# Shaping a nanobody against a phosphotyrosine phosphatase domain

The starting design is a 118-residue nanobody that sets all three of its binding loops, the CDRs, against a phosphotyrosine protein phosphatase I domain-containing protein. All structures and binding outcomes here are computed, and none is measured.

Target sequence: MKNVLFVCSQNRLRSPTAEQVFATYPNIEVASAGTNNDAETPLDAELVRWADIIFVMEKAHRGKLQRRFKSDLRARLICLDIPDEYDYMDPRLIEILKTKVPRFLPAAS

Starting design: EVQLVESGGGLVQPGRSLTLSCAASGFTSSIYLNGWYRQAPGKQRELVAAILLDFINYADSVKGRFTISRDNAKNSIYLQMNSLRPEDTALYYCARRELGKPFSPRVWGQGTQVTVSS

Predicted complex (target, then binder):
Amino acid sequence: MKNVLFVCSQNRLRSPTAEQVFATYPNIEVASAGTNNDAETPLDAELVRWADIIFVMEKAHRGKLQRRFKSDLRARLICLDIPDEYDYMDPRLIEILKTKVPRFLPAAS
Amino acid sequence: EVQLVESGGGLVQPGRSLTLSCAASGFTSSIYLNGWYRQAPGKQRELVAAILLDFINYADSVKGRFTISRDNAKNSIYLQMNSLRPEDTALYYCARRELGKPFSPRVWGQGTQVTVSS
């Protein structure tokens, strides 16, 4: 069982899409958050400590997370390089996520 | 308080079919991850099928034989189990978790026994 956290800026478009795409996958628990203080679910130290794997959408998210949560960061941190160009549940975004994310997830069995 | 009640288990011969039902009480309008899990004697509980909106996933061992479905009007989740095998023998649980709220606990039913034997 691995705890998987998806992070973007506002937690309205990219990270909640990723959360829903992977929620049915075996052997993981998923959550999402945003780096901005006004995000739908703002990233905090409790979420950072909970995660085993953190996927960020852009390099700027990685840098901000590393600066703010250095002492709490134990998770594997992966940048997906997905730009802020997609609406929530956009089929193109879903396909990019299905291409980039699964190789980092635990095996089904 | 949300409660989940499974039904439809029983003793059947190999190759036969069963439909499991999971009725939920205390319904809200939240988005739920719903799943069927099973536990055979001496084994760990394993995911059988999960559904969230239009996203569905199956364990490899049941793919093509089992179908998960949801009826929102009845607040119910179903597992259609076809071509049953002796290795499908287990206690079957339904479970749900509220998505979009970090650390929401998974709620479990008490389970329904499925036994596949000649």

Residues are numbered sequentially along each chain, not by an antibody scheme. The binder's L33, in CDR1, rests on target A23 and T24, and framework L47 meets target P26. CDR2 covers the target's Q20, V21 and T24 and reaches M89 and I94. CDR3 touches target E19, forms salt bridges with E29 and lies against the helix carrying E46, L47 and W50. Each step modifies the best design so far.

## Step 1: L33V

Would L33V damage the interface between this binder and the target?

Prediction: No, it likely benefits binding. Valine keeps leucine's contacts with target A23 and T24, and the binder's P102 gains one with target T41. The shorter side chain may let the loops settle more comfortably. L33V is carried forward.

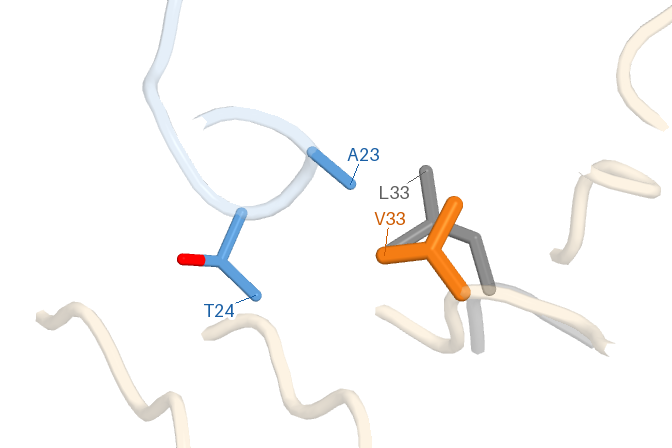
L33V beside target A23 and T24, with the old side chain gray, the new one orange and target residues blue. In every panel, a dashed line is a polar contact in that particular model; the discussion ignores those that don't recur across predictions.

## Step 2: V33Y and R97I

Do V33Y and R97I hurt binding?

Prediction: Yes, badly. The variant has no reliable pose, so its contacts are unknown. Tyrosine may be too bulky beside target A23 and T24, and isoleucine in CDR3 cannot reproduce arginine's salt bridge to target E29 or its hydrogen bond to the V30 backbone. Either could be responsible, and neither is kept.

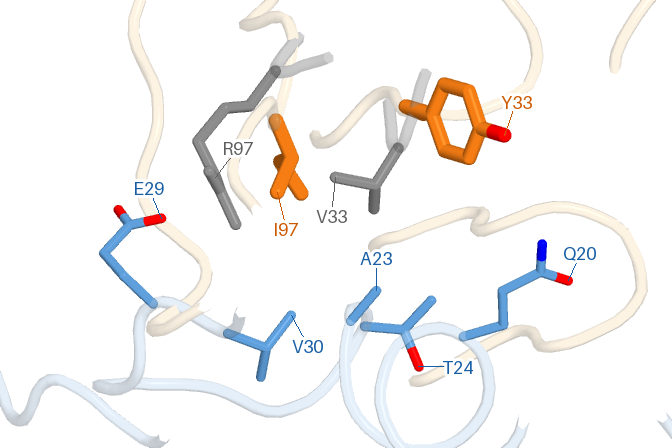
V33Y and R97I laid onto the earlier design's pose, near target A23, T24, E29 and V30.

## Step 3: F55Q and I56H

Do F55Q and I56H, both in CDR2, strengthen the binder's hold?

Prediction: No, binding is expected to weaken. F55 lies across target Q20, V21, M89 and I94, whereas glutamine hydrogen-bonds to the Q20 backbone and leans on T24. I56 only grazes target T24, and histidine finds no lasting partner. Other contacts with A23 and T24 also disappear. Lost hydrophobic packing is a plausible cause, though the pair does not isolate it.

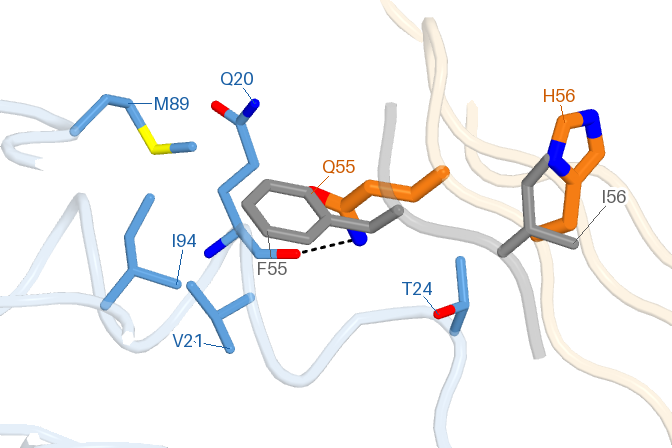
F55Q and I56H with target Q20, V21, T24, M89 and I94.

## Step 4: F55L

What does F55L do to affinity for the target?

Prediction: It reduces the modelled affinity. Leucine retains target Q20 but loses V21, M89 and I94, and the binder's N57 loses its hydrogen bond to target T24. Being hydrophobic is apparently not enough without the ring's reach and broad face. F55 stays.

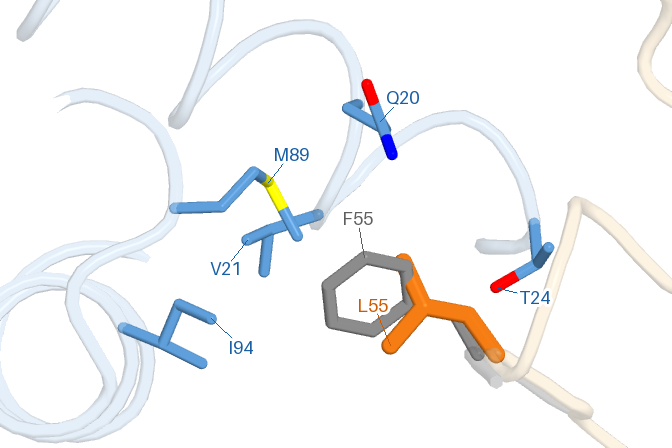
F55L with target Q20, V21, M89 and I94.

## Step 5: A50T

Is the A50T variant an improvement over the best design so far?

Prediction: No, it is a large setback. Alanine in CDR2 sits against target T24, and threonine keeps that contact while adding a backbone hydrogen bond. Binder P102 gains target A31, but F55 loses target I94, R97 its bond to V30, and L99 its contact with A23. The extra bulk may shift the whole binder, so A50 stays.

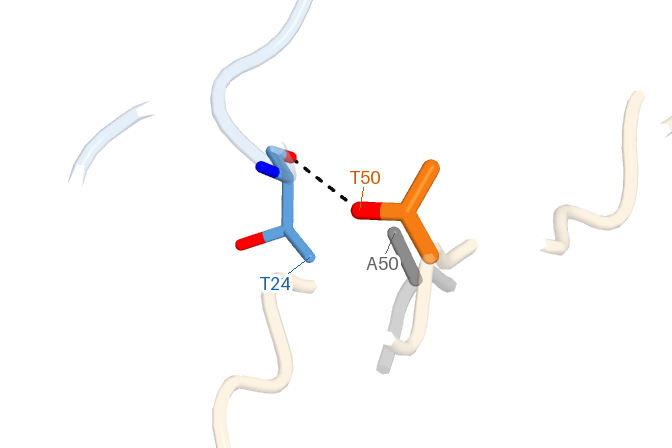
A50T beside target T24.

## Step 6: F55M

Does F55M do anything to binding at all?

Prediction: Yes, it likely weakens it. Methionine touches target Q20 and V21 but misses M89 and I94, and binder N57 again loses its hydrogen bond to T24. A flexible chain seems a poor replacement for the flat ring, which is retained.

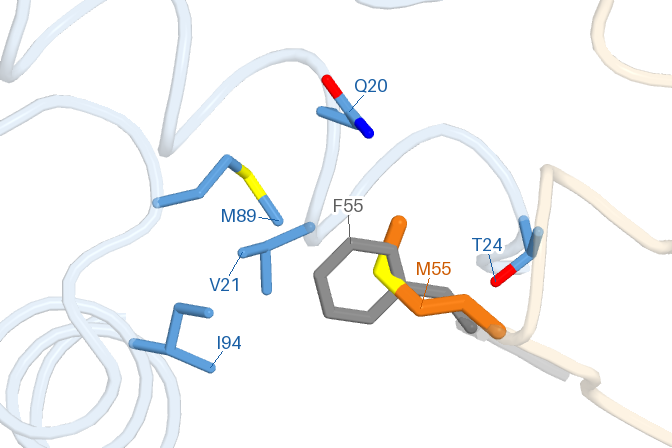
F55M with target Q20, V21, M89 and I94.

## Step 7: L52V

Would L52V, in CDR2, damage the interface?

Prediction: Yes, binding likely suffers. Leucine rests on target Q20, while valine meets T24 instead. Binder L53 picks up Q20, but V33 loses its packing on T24 and N57 its hydrogen bond there. Branching close to the backbone may disturb these neighbours. The substitution is dropped.

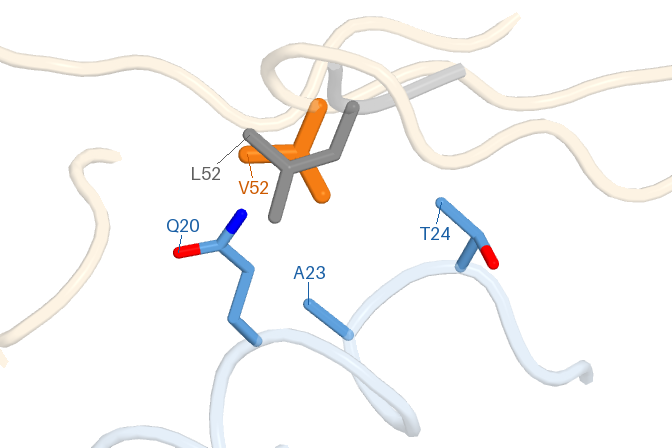
L52V with target Q20, A23 and T24.

## Step 8: N34D and R106H

Do N34D and R106H hurt binding?

Prediction: Yes, computed binding is weaker. Position 34 in CDR1 has no stable target contact before or after. In CDR3, R106 forms a salt bridge with target E29, which the shorter, mostly neutral histidine only brushes. Contacts with target A23, T24 and V30 also go. The lost charge pairing may explain this, although N34D could act indirectly. Both are dropped.

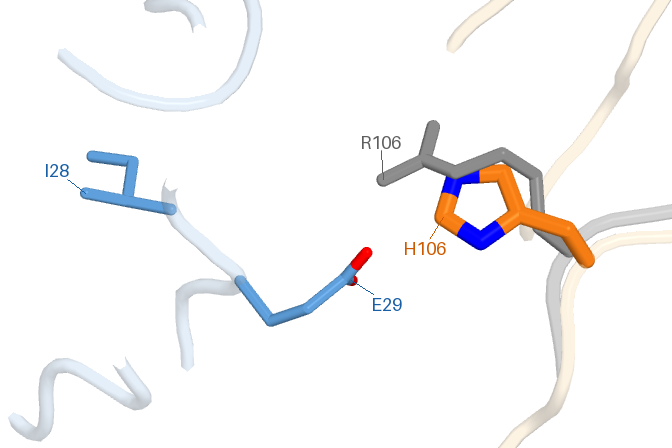
R106H beside target I28 and E29.

## Step 9: S30G and L52N

Do S30G and L52N strengthen how the binder holds the target?

Prediction: Yes, modelled binding strengthens. Where leucine simply touches target Q20, asparagine hydrogen-bonds to both its backbone and its side chain. Binder L53 takes over from L99 in packing against Q20, and N57 gives up a hydrogen bond to target T24. Position 30 in CDR1 has no steady contact either way. The polar match with Q20 is the likelier cause, but glycine could contribute through loop shape. Both substitutions are carried forward.

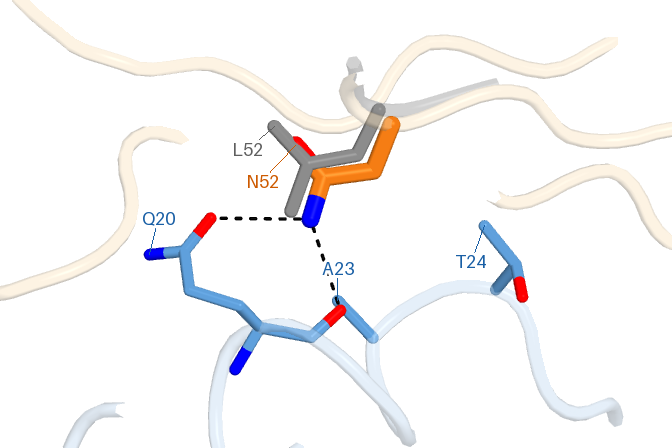
L52N with target Q20, A23 and T24.

## Step 10: F55N

What does F55N do to affinity?

Prediction: It lowers the expected affinity. F55 now contacts target K98 as well as Q20, V21, M89 and I94. Asparagine trades that packing for hydrogen bonds to T24 and the backbone of Q20 and V21, which apparently cannot repay uncovering the hydrophobic patch. F55 remains.

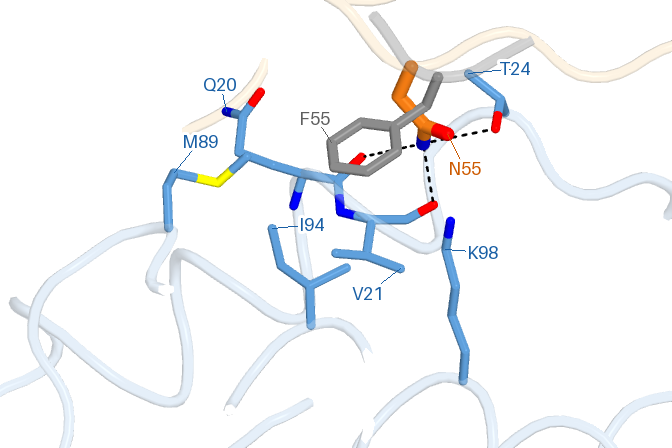
F55N with target Q20, V21, T24, M89, I94 and K98.

## Step 11: R97Y

Does the R97Y variant improve on the best design so far?

Prediction: No, it falls far behind. Arginine lies along target E29, pairs with its charge and hydrogen-bonds to the V30 backbone. Tyrosine merely skims A23, while binder V33 loses target A23 and T24, and L53 loses Q20. A rigid, neutral ring probably both removes the polar anchor and displaces its neighbours. R97 stays.

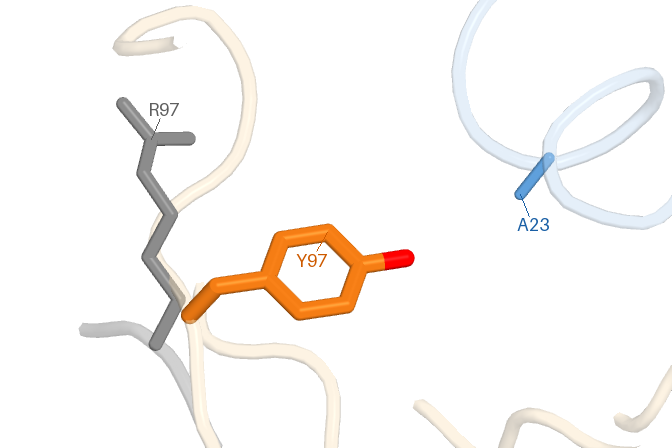
R97Y near target A23, with the old binder laid onto the new pose.

## Step 12: N52D and F103M

Do N52D and F103M affect binding at all?

Prediction: Yes, they greatly weaken modelled binding. No dependable pose emerges to show why. Aspartate lacks the side-chain hydrogen-bond donor that asparagine offers target Q20, and methionine removes the CDR3 ring that covers target E46, L47 and W50. Their effects cannot be separated, and both are discarded.

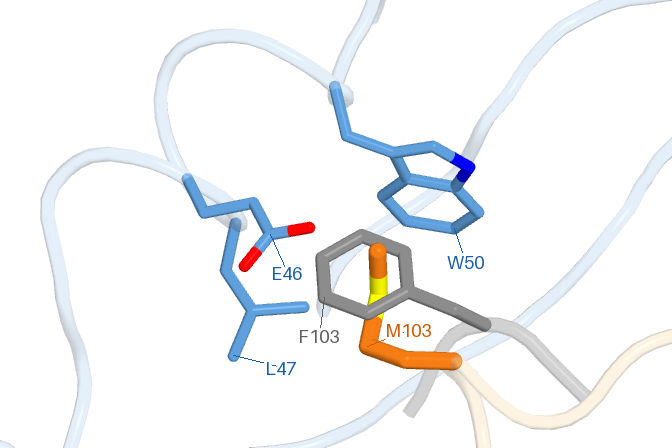
F103M with target E46, L47 and W50.

## Step 13: N52L and F103Y

Would N52L with F103Y damage the interface?

Prediction: Yes, binding likely suffers severely. Restoring leucine replaces the hydrogen bonds to target Q20 with packing. Tyrosine keeps target E46 and L47 and hydrogen-bonds to D44, but leaves W50. Binder L99 regains Q20 as L53 loses it, and F55 loses target K98. The changes at Q20 and W50 may both matter. Neither substitution is kept.

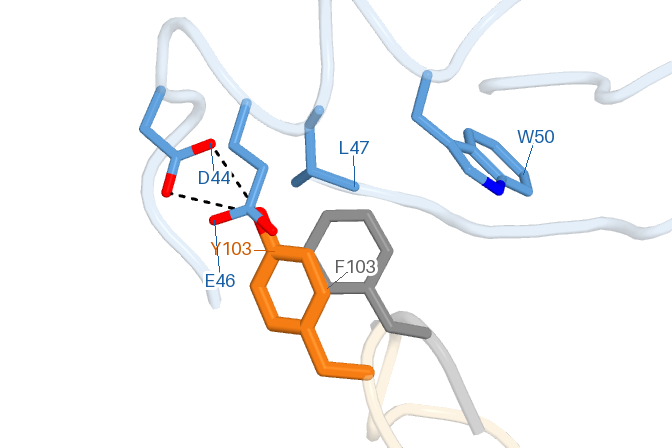
F103Y with target D44, E46, L47 and W50.

## Step 14: N52L and N57V

Do N52L and N57V hurt binding?

Prediction: Yes, expected binding drops sharply. The variant cannot be placed with confidence. In the best design so far, these CDR2 asparagines hydrogen-bond to target Q20 and the T24 backbone. Nonpolar side chains cannot do that, which may leave the loop unanchored. Both asparagines stay.

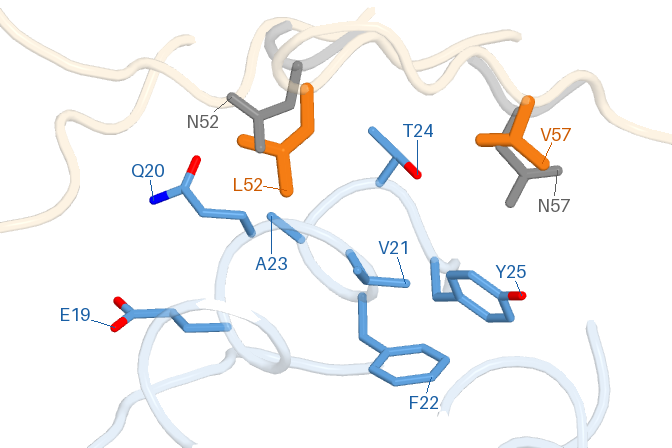
N52L and N57V laid onto the earlier design's pose, along target E19 to Y25.

## Step 15: R97K and F103L

Do R97K and F103L strengthen the binder's hold?

Prediction: No, computed binding stays roughly where it was. Lysine still rests against target E29, without arginine's salt bridge or its bond to V30. Leucine preserves phenylalanine's contacts with target E46, L47 and W50. Keeping a positive charge and hydrophobic coverage may be sufficient here. With no gain, the best design so far is unchanged.

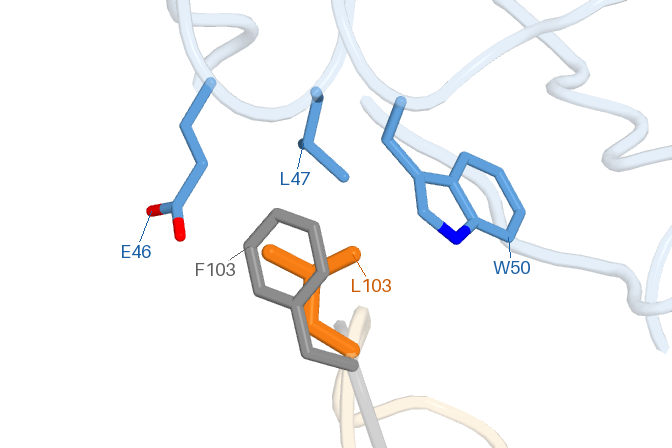
F103L with target E46, L47 and W50.

## Step 16: L99K and R106G

What do L99K and R106G, both in CDR3, do to affinity?

Prediction: They greatly reduce the modelled affinity. The pose is too uncertain to assign contacts. Lysine brings a charge to where leucine touches the nonpolar target A23, while glycine removes a salt bridge to E29 and may loosen the loop. Either could be costly, and both are dropped.

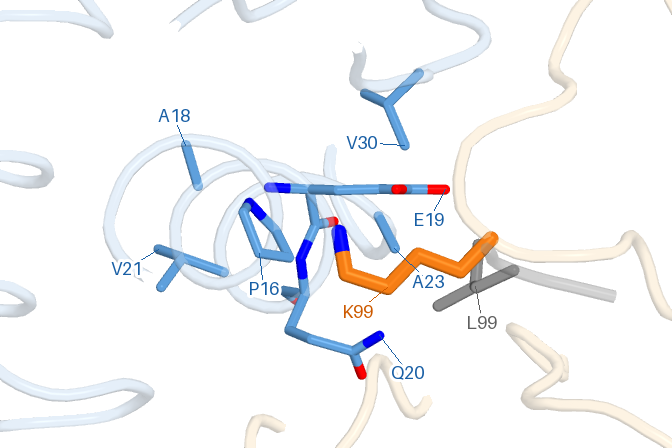
L99K laid onto the earlier design's pose, near target E19, Q20 and A23.

## Step 17: F55E

Is the F55E variant better than the best design so far?

Prediction: No, it loses ground. Glutamate forms a salt bridge with target K98 but gives up the ring's packing on Q20, V21, M89 and I94. As with the other replacements here, lost coverage seems to be the problem. F55 is kept.

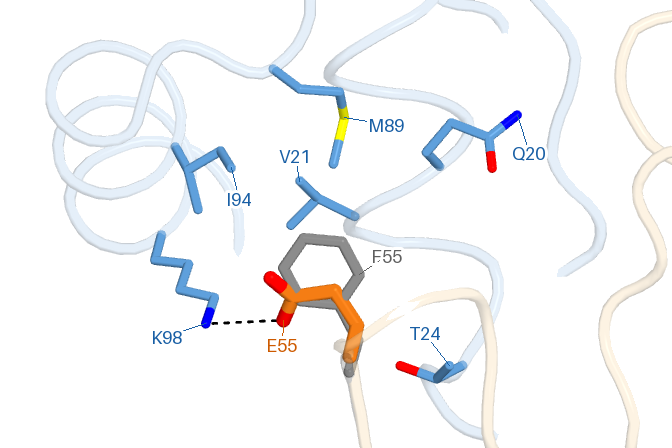
F55E with target Q20, V21, M89, I94 and K98.

## The resulting design

The overall best is the design from step 9, carrying S30G, L33V and L52N. It is predicted to bind far better than the starting design, and its interface is modelled with confidence.

Final sequence: EVQLVESGGGLVQPGRSLTLSCAASGFTSGIYVNGWYRQAPGKQRELVAAINLDFINYADSVKGRFTISRDNAKNSIYLQMNSLRPEDTALYYCARRELGKPFSPRVWGQGTQVTVSS

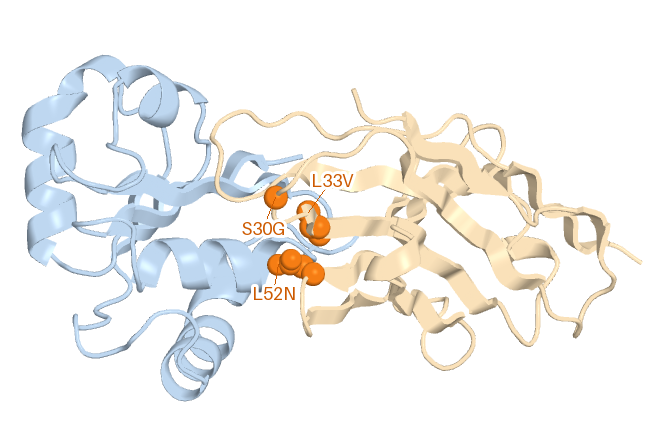
The final complex, with the target pale blue, the binder pale orange and the side chains that differ from the start as orange spheres.

## What does this target want from a binder?

Around target Q20 to T24, the predictions favor compact side chains and well-placed amides: valine at binder position 33, alanine at 50, and asparagines at 52 and 57, although the evidence for the asparagines comes from paired substitutions. At 55 they favor phenylalanine, which spans target V21, M89 and I94 and outperforms every aliphatic, polar or charged replacement tried.

In CDR3, they favor positive side chains at 97 and 106 facing target E29, and hydrophobic ones at 99 against A23 and at 103 against L47 and W50. Lysine at 97 with leucine at 103 is tolerated.

The predictions argue against adding bulk at 50, removing positive charge near E29, and trading broad packing for new hydrogen bonds or a salt bridge.